The target was a nuclear transport factor 2 family protein from Actinomycetes. Its binding site centred on an arginine-rich helix, bordered by strands and loops, and the binder was an antibody Fv.

Target sequence: MADAYDVTHARVNRASVLAVFRAAYEAGDLAGLVRLLHPDAVYVTDGGGKVSAARKLIHGGERIAAVMVRTGRQWHPDRIDFAEVGGELALMFYREGRVYSVDTVQITDGLITAYRRVINPDKLVRV

Starting design: VH: EVQLQQSGAELVRAGSSVKMSCKASGYTFTNYNMNWVKQRPGQGLEWIGYINPAWDYAKYNEKFKGKTTLTVDKSSSTAYMQLRSLTSEDSAVYFCAREVFDDDEFTTDYWGQGTTLTVSS VL: DIQMTQTTSSLSASLGDRVTISCRASQDILDFLNWYQQKPDGTVSLLIYYASTLHSGVPSRFSGSGSGTDYSLTISNLEQEDIATYFCQQDLRDPWTFGGGTKLEIK

Residues are numbered sequentially along each chain, not by an antibody convention. All structures, and the effect of every edit, were inferred from computational predictions rather than measured. Each trial was made on the best design so far, called the working design, and compared with it.

## Trial 1: Light-chain 92 and 93

Light-chain L92E replaced a leucine that grazed target Ala66 and Arg70, and light-chain R93D replaced an arginine resting against target Leu30. The prediction was that the pair weakened binding greatly, and it was dropped. No reliable complex emerged. Adjacent carboxylates may have been ill suited to the nonpolar patch at target Leu30 and Ala66.

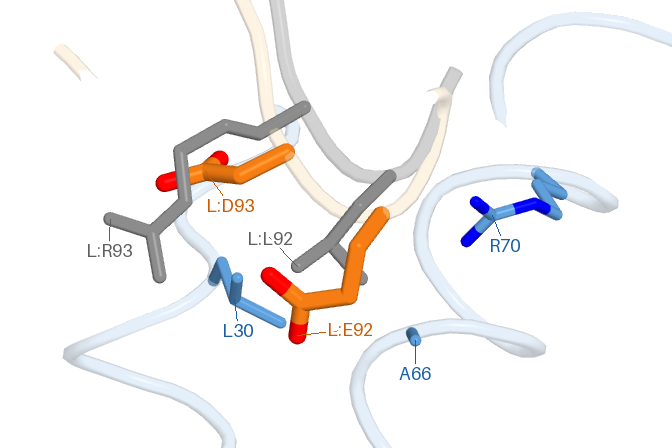
Light-chain L92E and R93D near target Leu30, Ala66 and Arg70, with old side chains gray, new ones orange and target residues blue. Here and below, any dashes link polar atoms that lie close in one sampled model; the text follows the consensus of the predictions, so the two can differ.

## Trial 2: Heavy-chain 33 and 57

Heavy-chain N33H and Y57H replaced an asparagine hydrogen-bonded to the backbone of target Arg73 and a tyrosine lying against target His76. The variant's predicted engagement with the target faded sharply, and it was set aside. Its position on the target was uncertain. A histidine ring may not have fitted where the small amide sat, though either edit could have been responsible.

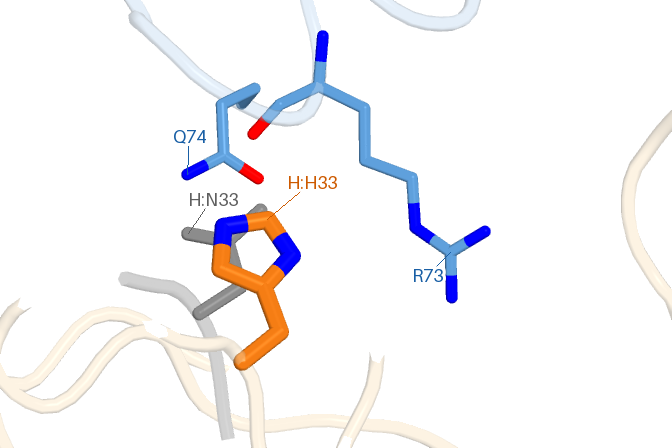
Heavy-chain N33H beside target Arg73 and Gln74.

## Trial 3: Heavy-chain 33 and 106

Heavy-chain N33W replaced the same asparagine, while heavy-chain F106E removed a ring packed against target Arg70. Swapping them in gave a much weaker predicted binder, which was discarded. With no dependable pose, there was no evidence that the glutamate paired with the arginine. Crowding by tryptophan and loss of aromatic packing were both plausible causes.

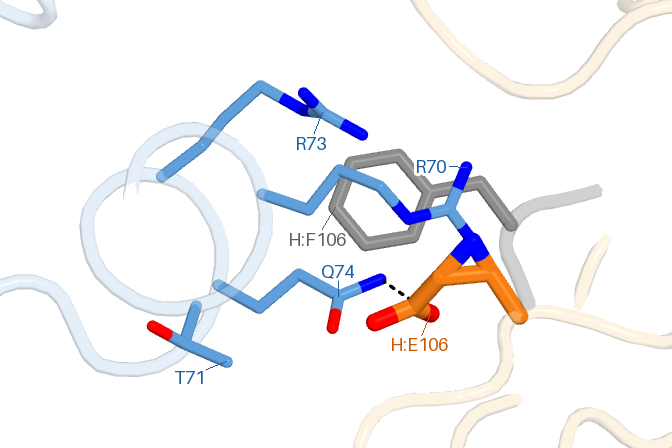
Heavy-chain F106E with target Arg70, Thr71, Arg73 and Gln74.

## Trial 4: Heavy-chain 107, light-chain 94

The binder was altered by heavy-chain T107V, at a residue without steady target contact, and light-chain D94S, at an aspartate salt-bridged to target Arg73. Its modelled grip loosened greatly, and neither edit was kept. The complex could not be placed confidently, but the lost charge pair was the likelier cause, since serine cannot neutralize arginine.

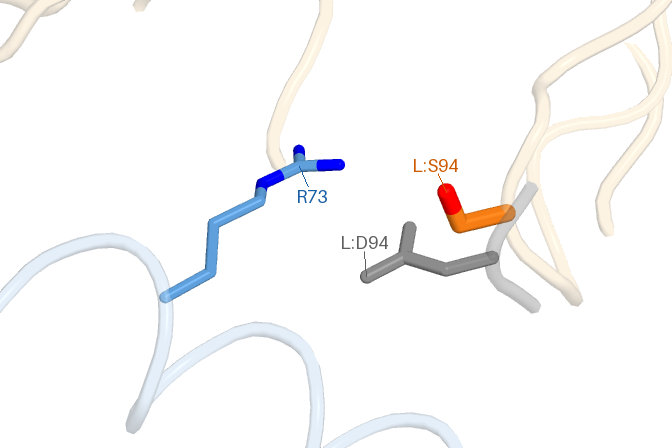
Light-chain D94S beside target Arg73.

## Trial 5: Heavy-chain 54 and 102

Heavy-chain A54W enlarged an alanine that brushed target Arg95, and heavy-chain D102Q neutralized an aspartate with no lasting target contact. With these edits, the computed complex seemed about as tightly bound, and the working design stood. The tryptophan reached target Leu124, while the glutamine found no partner. The added contact brought no evident benefit.

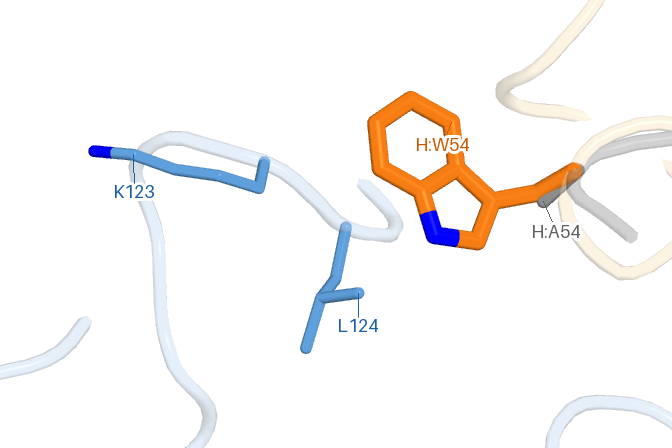
Heavy-chain A54W near target Lys123 and Leu124, with the old binder laid onto the new pose.

## Trial 6: Heavy-chain 50, light-chain 30

Heavy-chain Y50D removed a ring lying against target Arg73, and light-chain L30M replaced a leucine touching target Glu62. Following these edits, the binder was predicted to bind far more weakly, and both were dropped. No trustworthy arrangement was found. Methionine was the milder change, so suspicion fell on the short, charged aspartate, which could hardly reproduce a ring's packing.

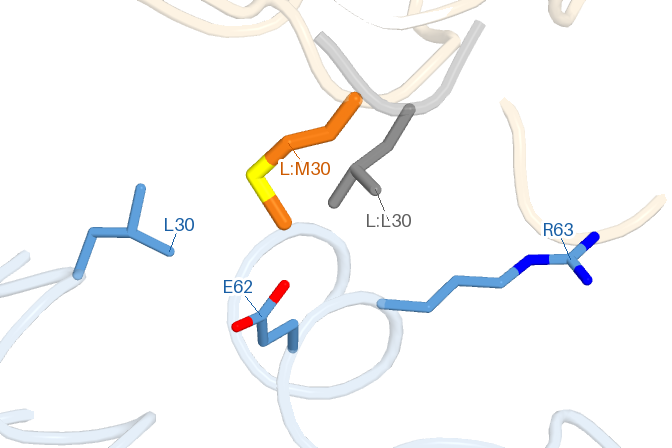
Light-chain L30M with target Leu30, Glu62 and Arg63.

## Trial 7: Heavy-chain 50, light-chain 91

Heavy-chain Y50T replaced that tyrosine again. Light-chain D91E lengthened an aspartate that held target Arg70 by a salt bridge and a backbone hydrogen bond. The pair was predicted to leave binding essentially unchanged and was not adopted.

The threonine packed against target Arg73 and hydrogen-bonded to it, and the glutamate retained the salt bridge. Heavy-chain Lys59 also met target Arg73, and light-chain Trp96 met target Arg70. These contacts may have offset the missing ring and backbone bond.

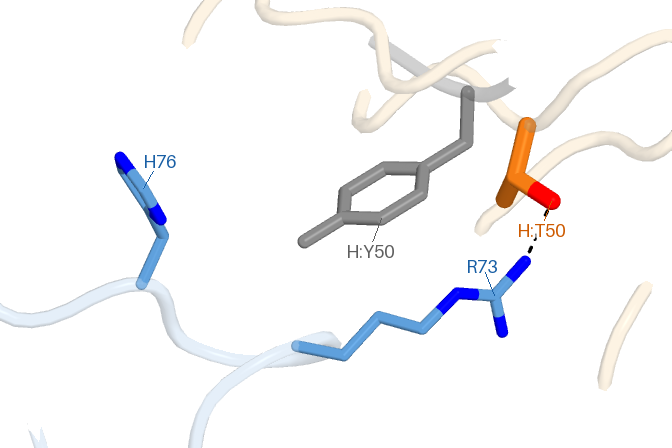
Heavy-chain Y50T beside target Arg73 and His76.

## Trial 8: Heavy-chain 31 and 57

Heavy-chain N31D changed an asparagine skimming target Gln74, and heavy-chain Y57L changed the tyrosine against target His76. The variant's predicted engagement remained about steady, so the working design was retained. Both contacts persisted, suggesting that a sizeable aliphatic side chain could stand in for the ring.

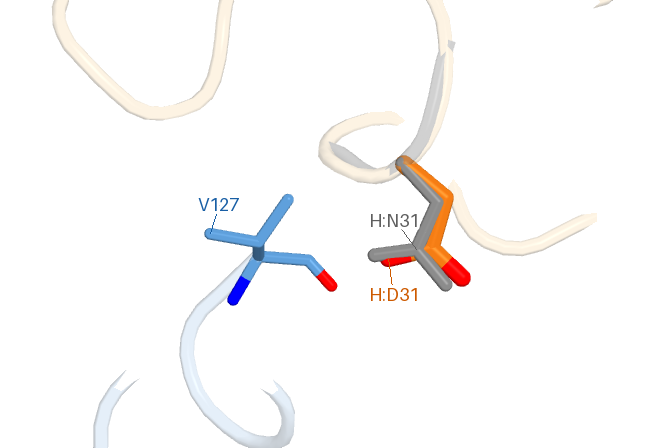
Heavy-chain N31D and target Val127, with the old binder superimposed on the new pose.

## Trial 9: Heavy-chain 102, light-chain 93

Heavy-chain D102L replaced the aspartate that lacked a steady partner, and light-chain R93W replaced the arginine against target Leu30. With these swapped in, the binder ended up weaker in the prediction, and they were discarded. The pose was too uncertain for contacts to explain why. Tryptophan may have been too bulky, or leucine may have disturbed its loop.

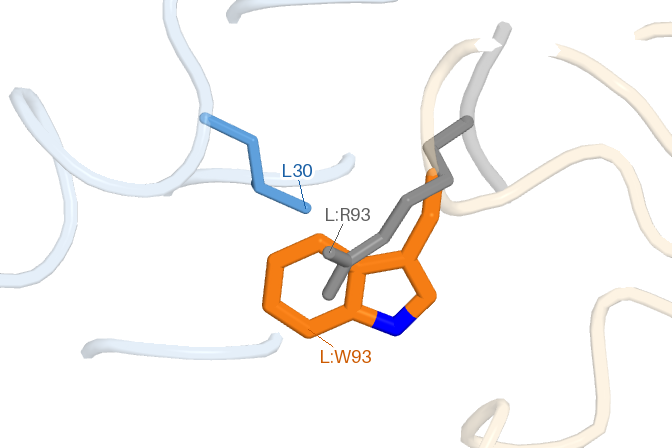
Light-chain R93W beside target Leu30.

## Trial 10: Heavy-chain 101 and 106

Heavy-chain F101Y and F106Y added hydroxyls to CDR-H3 rings, the first lying against target Thr71 and Gln74 and the second against target Arg70. The binder's predicted grip was thereby tightened, and both edits entered the working design.

The rings kept their partners, and heavy-chain Tyr106 also reached target Arg73. Elsewhere, heavy-chain Asn52 gained a hydrogen bond to target His76, and light-chain Leu92 settled against target Ala66. The gain probably reflected closer seating with the aromatic packing preserved.

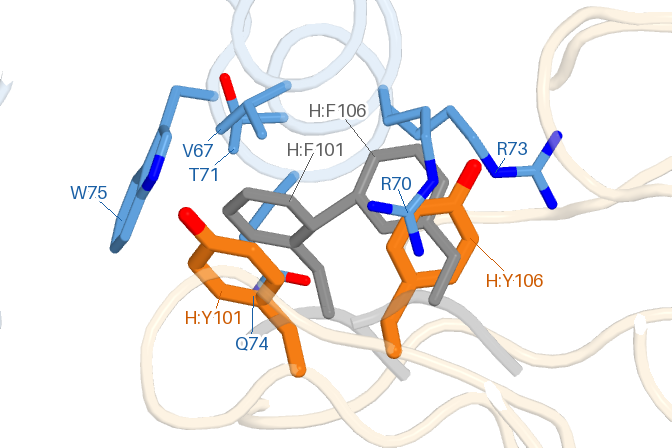
Heavy-chain F101Y and F106Y among target Val67, Arg70, Thr71, Arg73, Gln74 and Trp75.

## Trial 11: Heavy-chain 31 and 33

Heavy-chain N31A trimmed the asparagine at the fringe of target Gln74, and heavy-chain N33Y replaced the one bonded to the backbone of target Arg73. With them, the modelled complex seemed far more loosely bound, and neither was kept. No clear binding mode remained. Histidine, tryptophan and tyrosine at heavy-chain 33 had all accompanied large losses, suggesting little room for a ring, although none was tested alone.

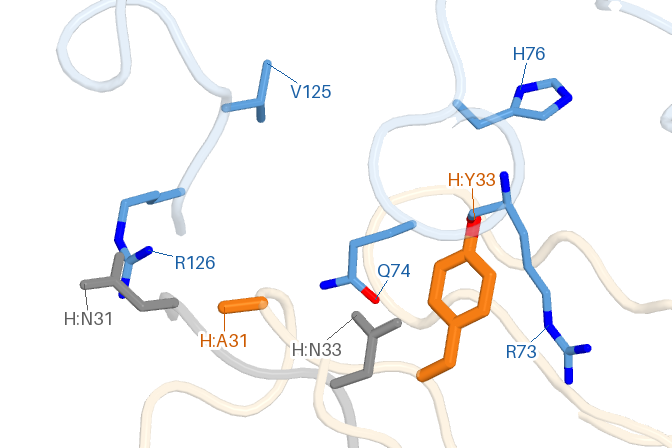
Heavy-chain N31A and N33Y with target Arg73, Gln74, His76, Val125 and Arg126.

## Trial 12: Heavy-chain 104, light-chain 29

Heavy-chain D104Y replaced an aspartate that now lay against target Ile58 and Val67, and light-chain I29L changed a residue without steady target contact. Following these edits, the binder was expected to bind more strongly, and both were carried forward.

The tyrosine nestled among target Tyr43, Ala54, Lys56, Ile58 and Val67. It hydrogen-bonded to the backbones of target Thr45 and Lys56, while its own backbone bonded to target Arg70. Heavy-chain Asp103 gained a salt bridge to target Lys56, though heavy-chain Tyr101 left target Thr71. As light-chain Leu29 still had no target partner, the likeliest explanation was that a ring with a polar tip suited this partly hydrophobic surface better than a carboxylate.

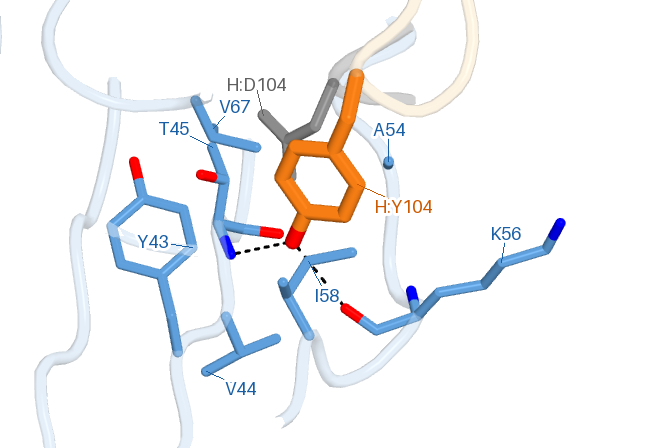
Heavy-chain D104Y among target Tyr43, Thr45, Ala54, Lys56, Ile58 and Val67.

## Trial 13: Heavy-chain 104 and 106

Heavy-chain Y104D removed the tyrosine spanning the target's strands and helix, and heavy-chain Y106F took the hydroxyl from a ring against target Arg70, Arg73 and Gln74. The prediction was that these reversions weakened binding, so the working design stood.

The binder shifted, and heavy-chain Tyr101 regained target Thr71. The aspartate only grazed target Arg55 and Lys56, whereas the phenylalanine packed against target Val67 and Arg70. That contrast pointed to position 104 as the probable source of the loss.

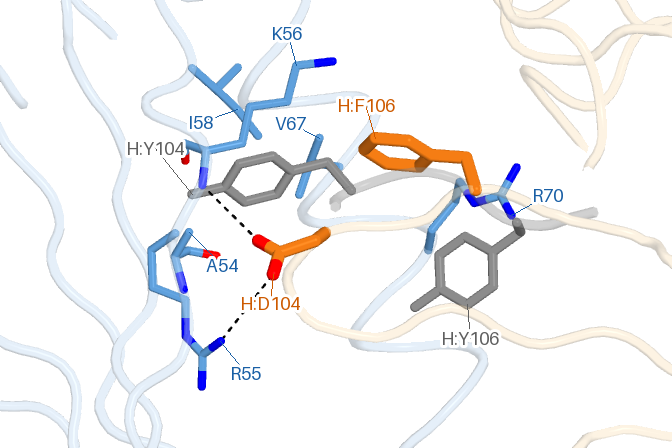
Heavy-chain Y104D and Y106F near target Arg55, Lys56, Ile58, Val67 and Arg70, with the old binder laid onto the new pose.

## Trial 14: Light-chain 91 and 93

Light-chain D91T removed the carboxylate paired with target Arg70, and light-chain R93I replaced an arginine that no longer touched the target consistently. The variant's predicted engagement intensified, and it became the working design.

The threonine kept the backbone hydrogen bond to target Arg70, and the isoleucine lightly touched target Val69. These contacts did not clearly explain the gain. The salt bridge was apparently dispensable, and removing a positive charge near an arginine-rich helix may have helped.

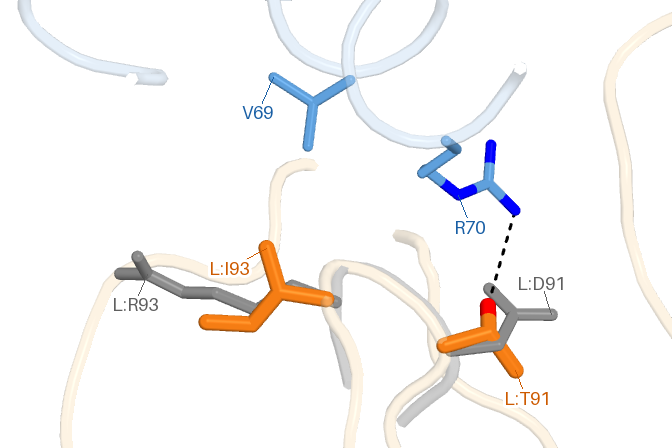
Light-chain D91T and R93I beside target Val69 and Arg70.

## Trial 15: Heavy-chain 35 and 104

Heavy-chain N35Y replaced an asparagine hydrogen-bonded to target Arg73, and heavy-chain Y104R replaced the tyrosine seated among target Tyr43, Lys56, Ile58 and Val67. Swapping them in produced a far weaker predicted binder, which was set aside. No convincing pose was obtained. The new tyrosine may have crowded target Arg73, or the new arginine may have been repelled by target Lys56 and Arg70.

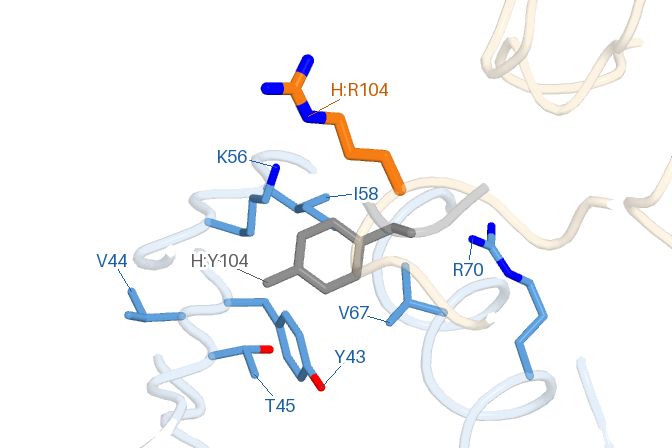
Heavy-chain Y104R among target Tyr43, Thr45, Lys56, Ile58, Val67 and Arg70.

## Trial 16: Heavy-chain 50 and 106

The binder was altered by heavy-chain Y50F and Y106F, at tyrosines then hydrogen-bonded to the backbones of target Gly72 and Arg70, respectively. Its computed grip tightened, and both edits were kept.

Those bonds disappeared, but heavy-chain Phe50 still lay against target Arg73 and His76, and heavy-chain Phe106 against target Arg70, Arg73 and Gln74. Heavy-chain Asn33, Asn35 and Asn52 also lost hydrogen bonds. In exchange, heavy-chain Tyr104 met target Thr71, light-chain Leu30 met target Arg63, and light-chain Leu92 met target Leu30. Packing appeared to matter more here than these polar contacts.

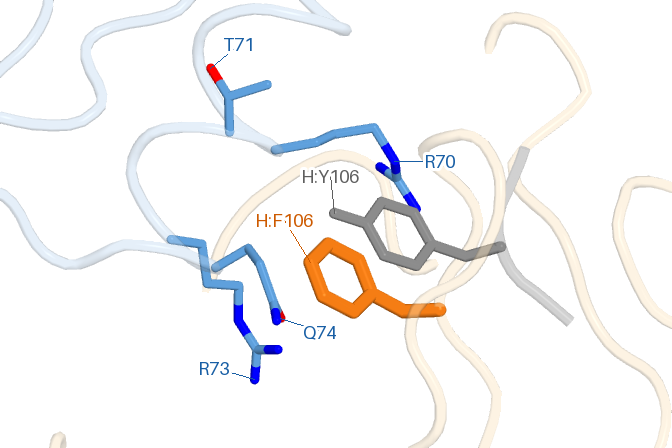
Heavy-chain Y106F with target Arg70, Thr71, Arg73 and Gln74.

## Trial 17: Heavy-chain 57, light-chain 32

Heavy-chain Y57T shortened the residue against target His76, and light-chain F32E replaced a ring covering target Ala66 and Arg70. With these edits, the predicted complex seemed more loosely bound, and they were dropped.

The glutamate formed salt bridges with target Arg63 and Arg70, while the threonine left target His76 and merely brushed Arg95. Some contacts appeared elsewhere, but heavy-chain Tyr104 lost target Thr71, heavy-chain Phe106 lost target Arg73, and light-chain Leu30 lost target Arg63. The new charge pairs apparently did not repay the lost packing.

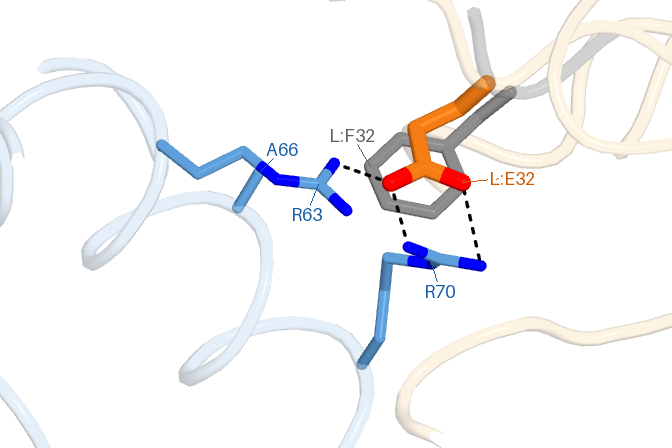
Light-chain F32E beside target Arg63, Ala66 and Arg70.

## The final design and the target's preferences

The best design came from trial 16 and was predicted to bind far better than the start, with a confidently modelled interface. It carried heavy-chain Y50F, F101Y and D104Y and light-chain I29L, D91T and R93I. Heavy-chain 106 had returned to phenylalanine.

Final design: VH: EVQLQQSGAELVRAGSSVKMSCKASGYTFTNYNMNWVKQRPGQGLEWIGFINPAWDYAKYNEKFKGKTTLTVDKSSSTAYMQLRSLTSEDSAVYFCAREVYDDYEFTTDYWGQGTTLTVSS VL: DIQMTQTTSSLSASLGDRVTISCRASQDLLDFLNWYQQKPDGTVSLLIYYASTLHSGVPSRFSGSGSGTDYSLTISNLEQEDIATYFCQQTLIDPWTFGGGTKLEIK

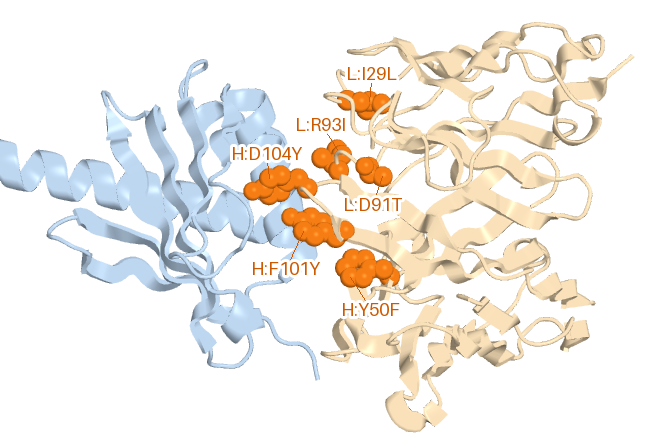
The final complex, with the target pale blue, the binder pale orange and side chains that differ from the start as orange spheres.

The predictions favored surrounding the target's arginines with aromatic rings, whose flat faces suit guanidinium groups, and selected polar partners. Target Arg73 lay against heavy-chain Phe50 and Phe106 and light-chain Trp96, with salt bridges to heavy-chain Glu99 and light-chain Asp94. Target Arg70 was held by heavy-chain Phe106, light-chain Phe32 and the small, hydrogen-bonding light-chain Thr91.

They also favored tyrosine at heavy-chain 104, covering target Ile58 and Val67 and bonding to target Thr45, beside an aspartate at heavy-chain 103 for target Lys56. At the edges, heavy-chain Tyr101 met target Gln74, bulky residues at heavy-chain 55 and 57 covered target His76, and aliphatic ones at light-chain 92 and 93 covered target Leu30.

Because the edits came in pairs, individual preferences remained inferences. Within that limit, the predictions argued against rings at heavy-chain 33 or 35, a charge at heavy-chain 104, and loss of light-chain Asp94. Despite the site's positive charge, they also disfavored trading packing residues for acids at heavy-chain 50 and 106 or light-chain 32 and 92.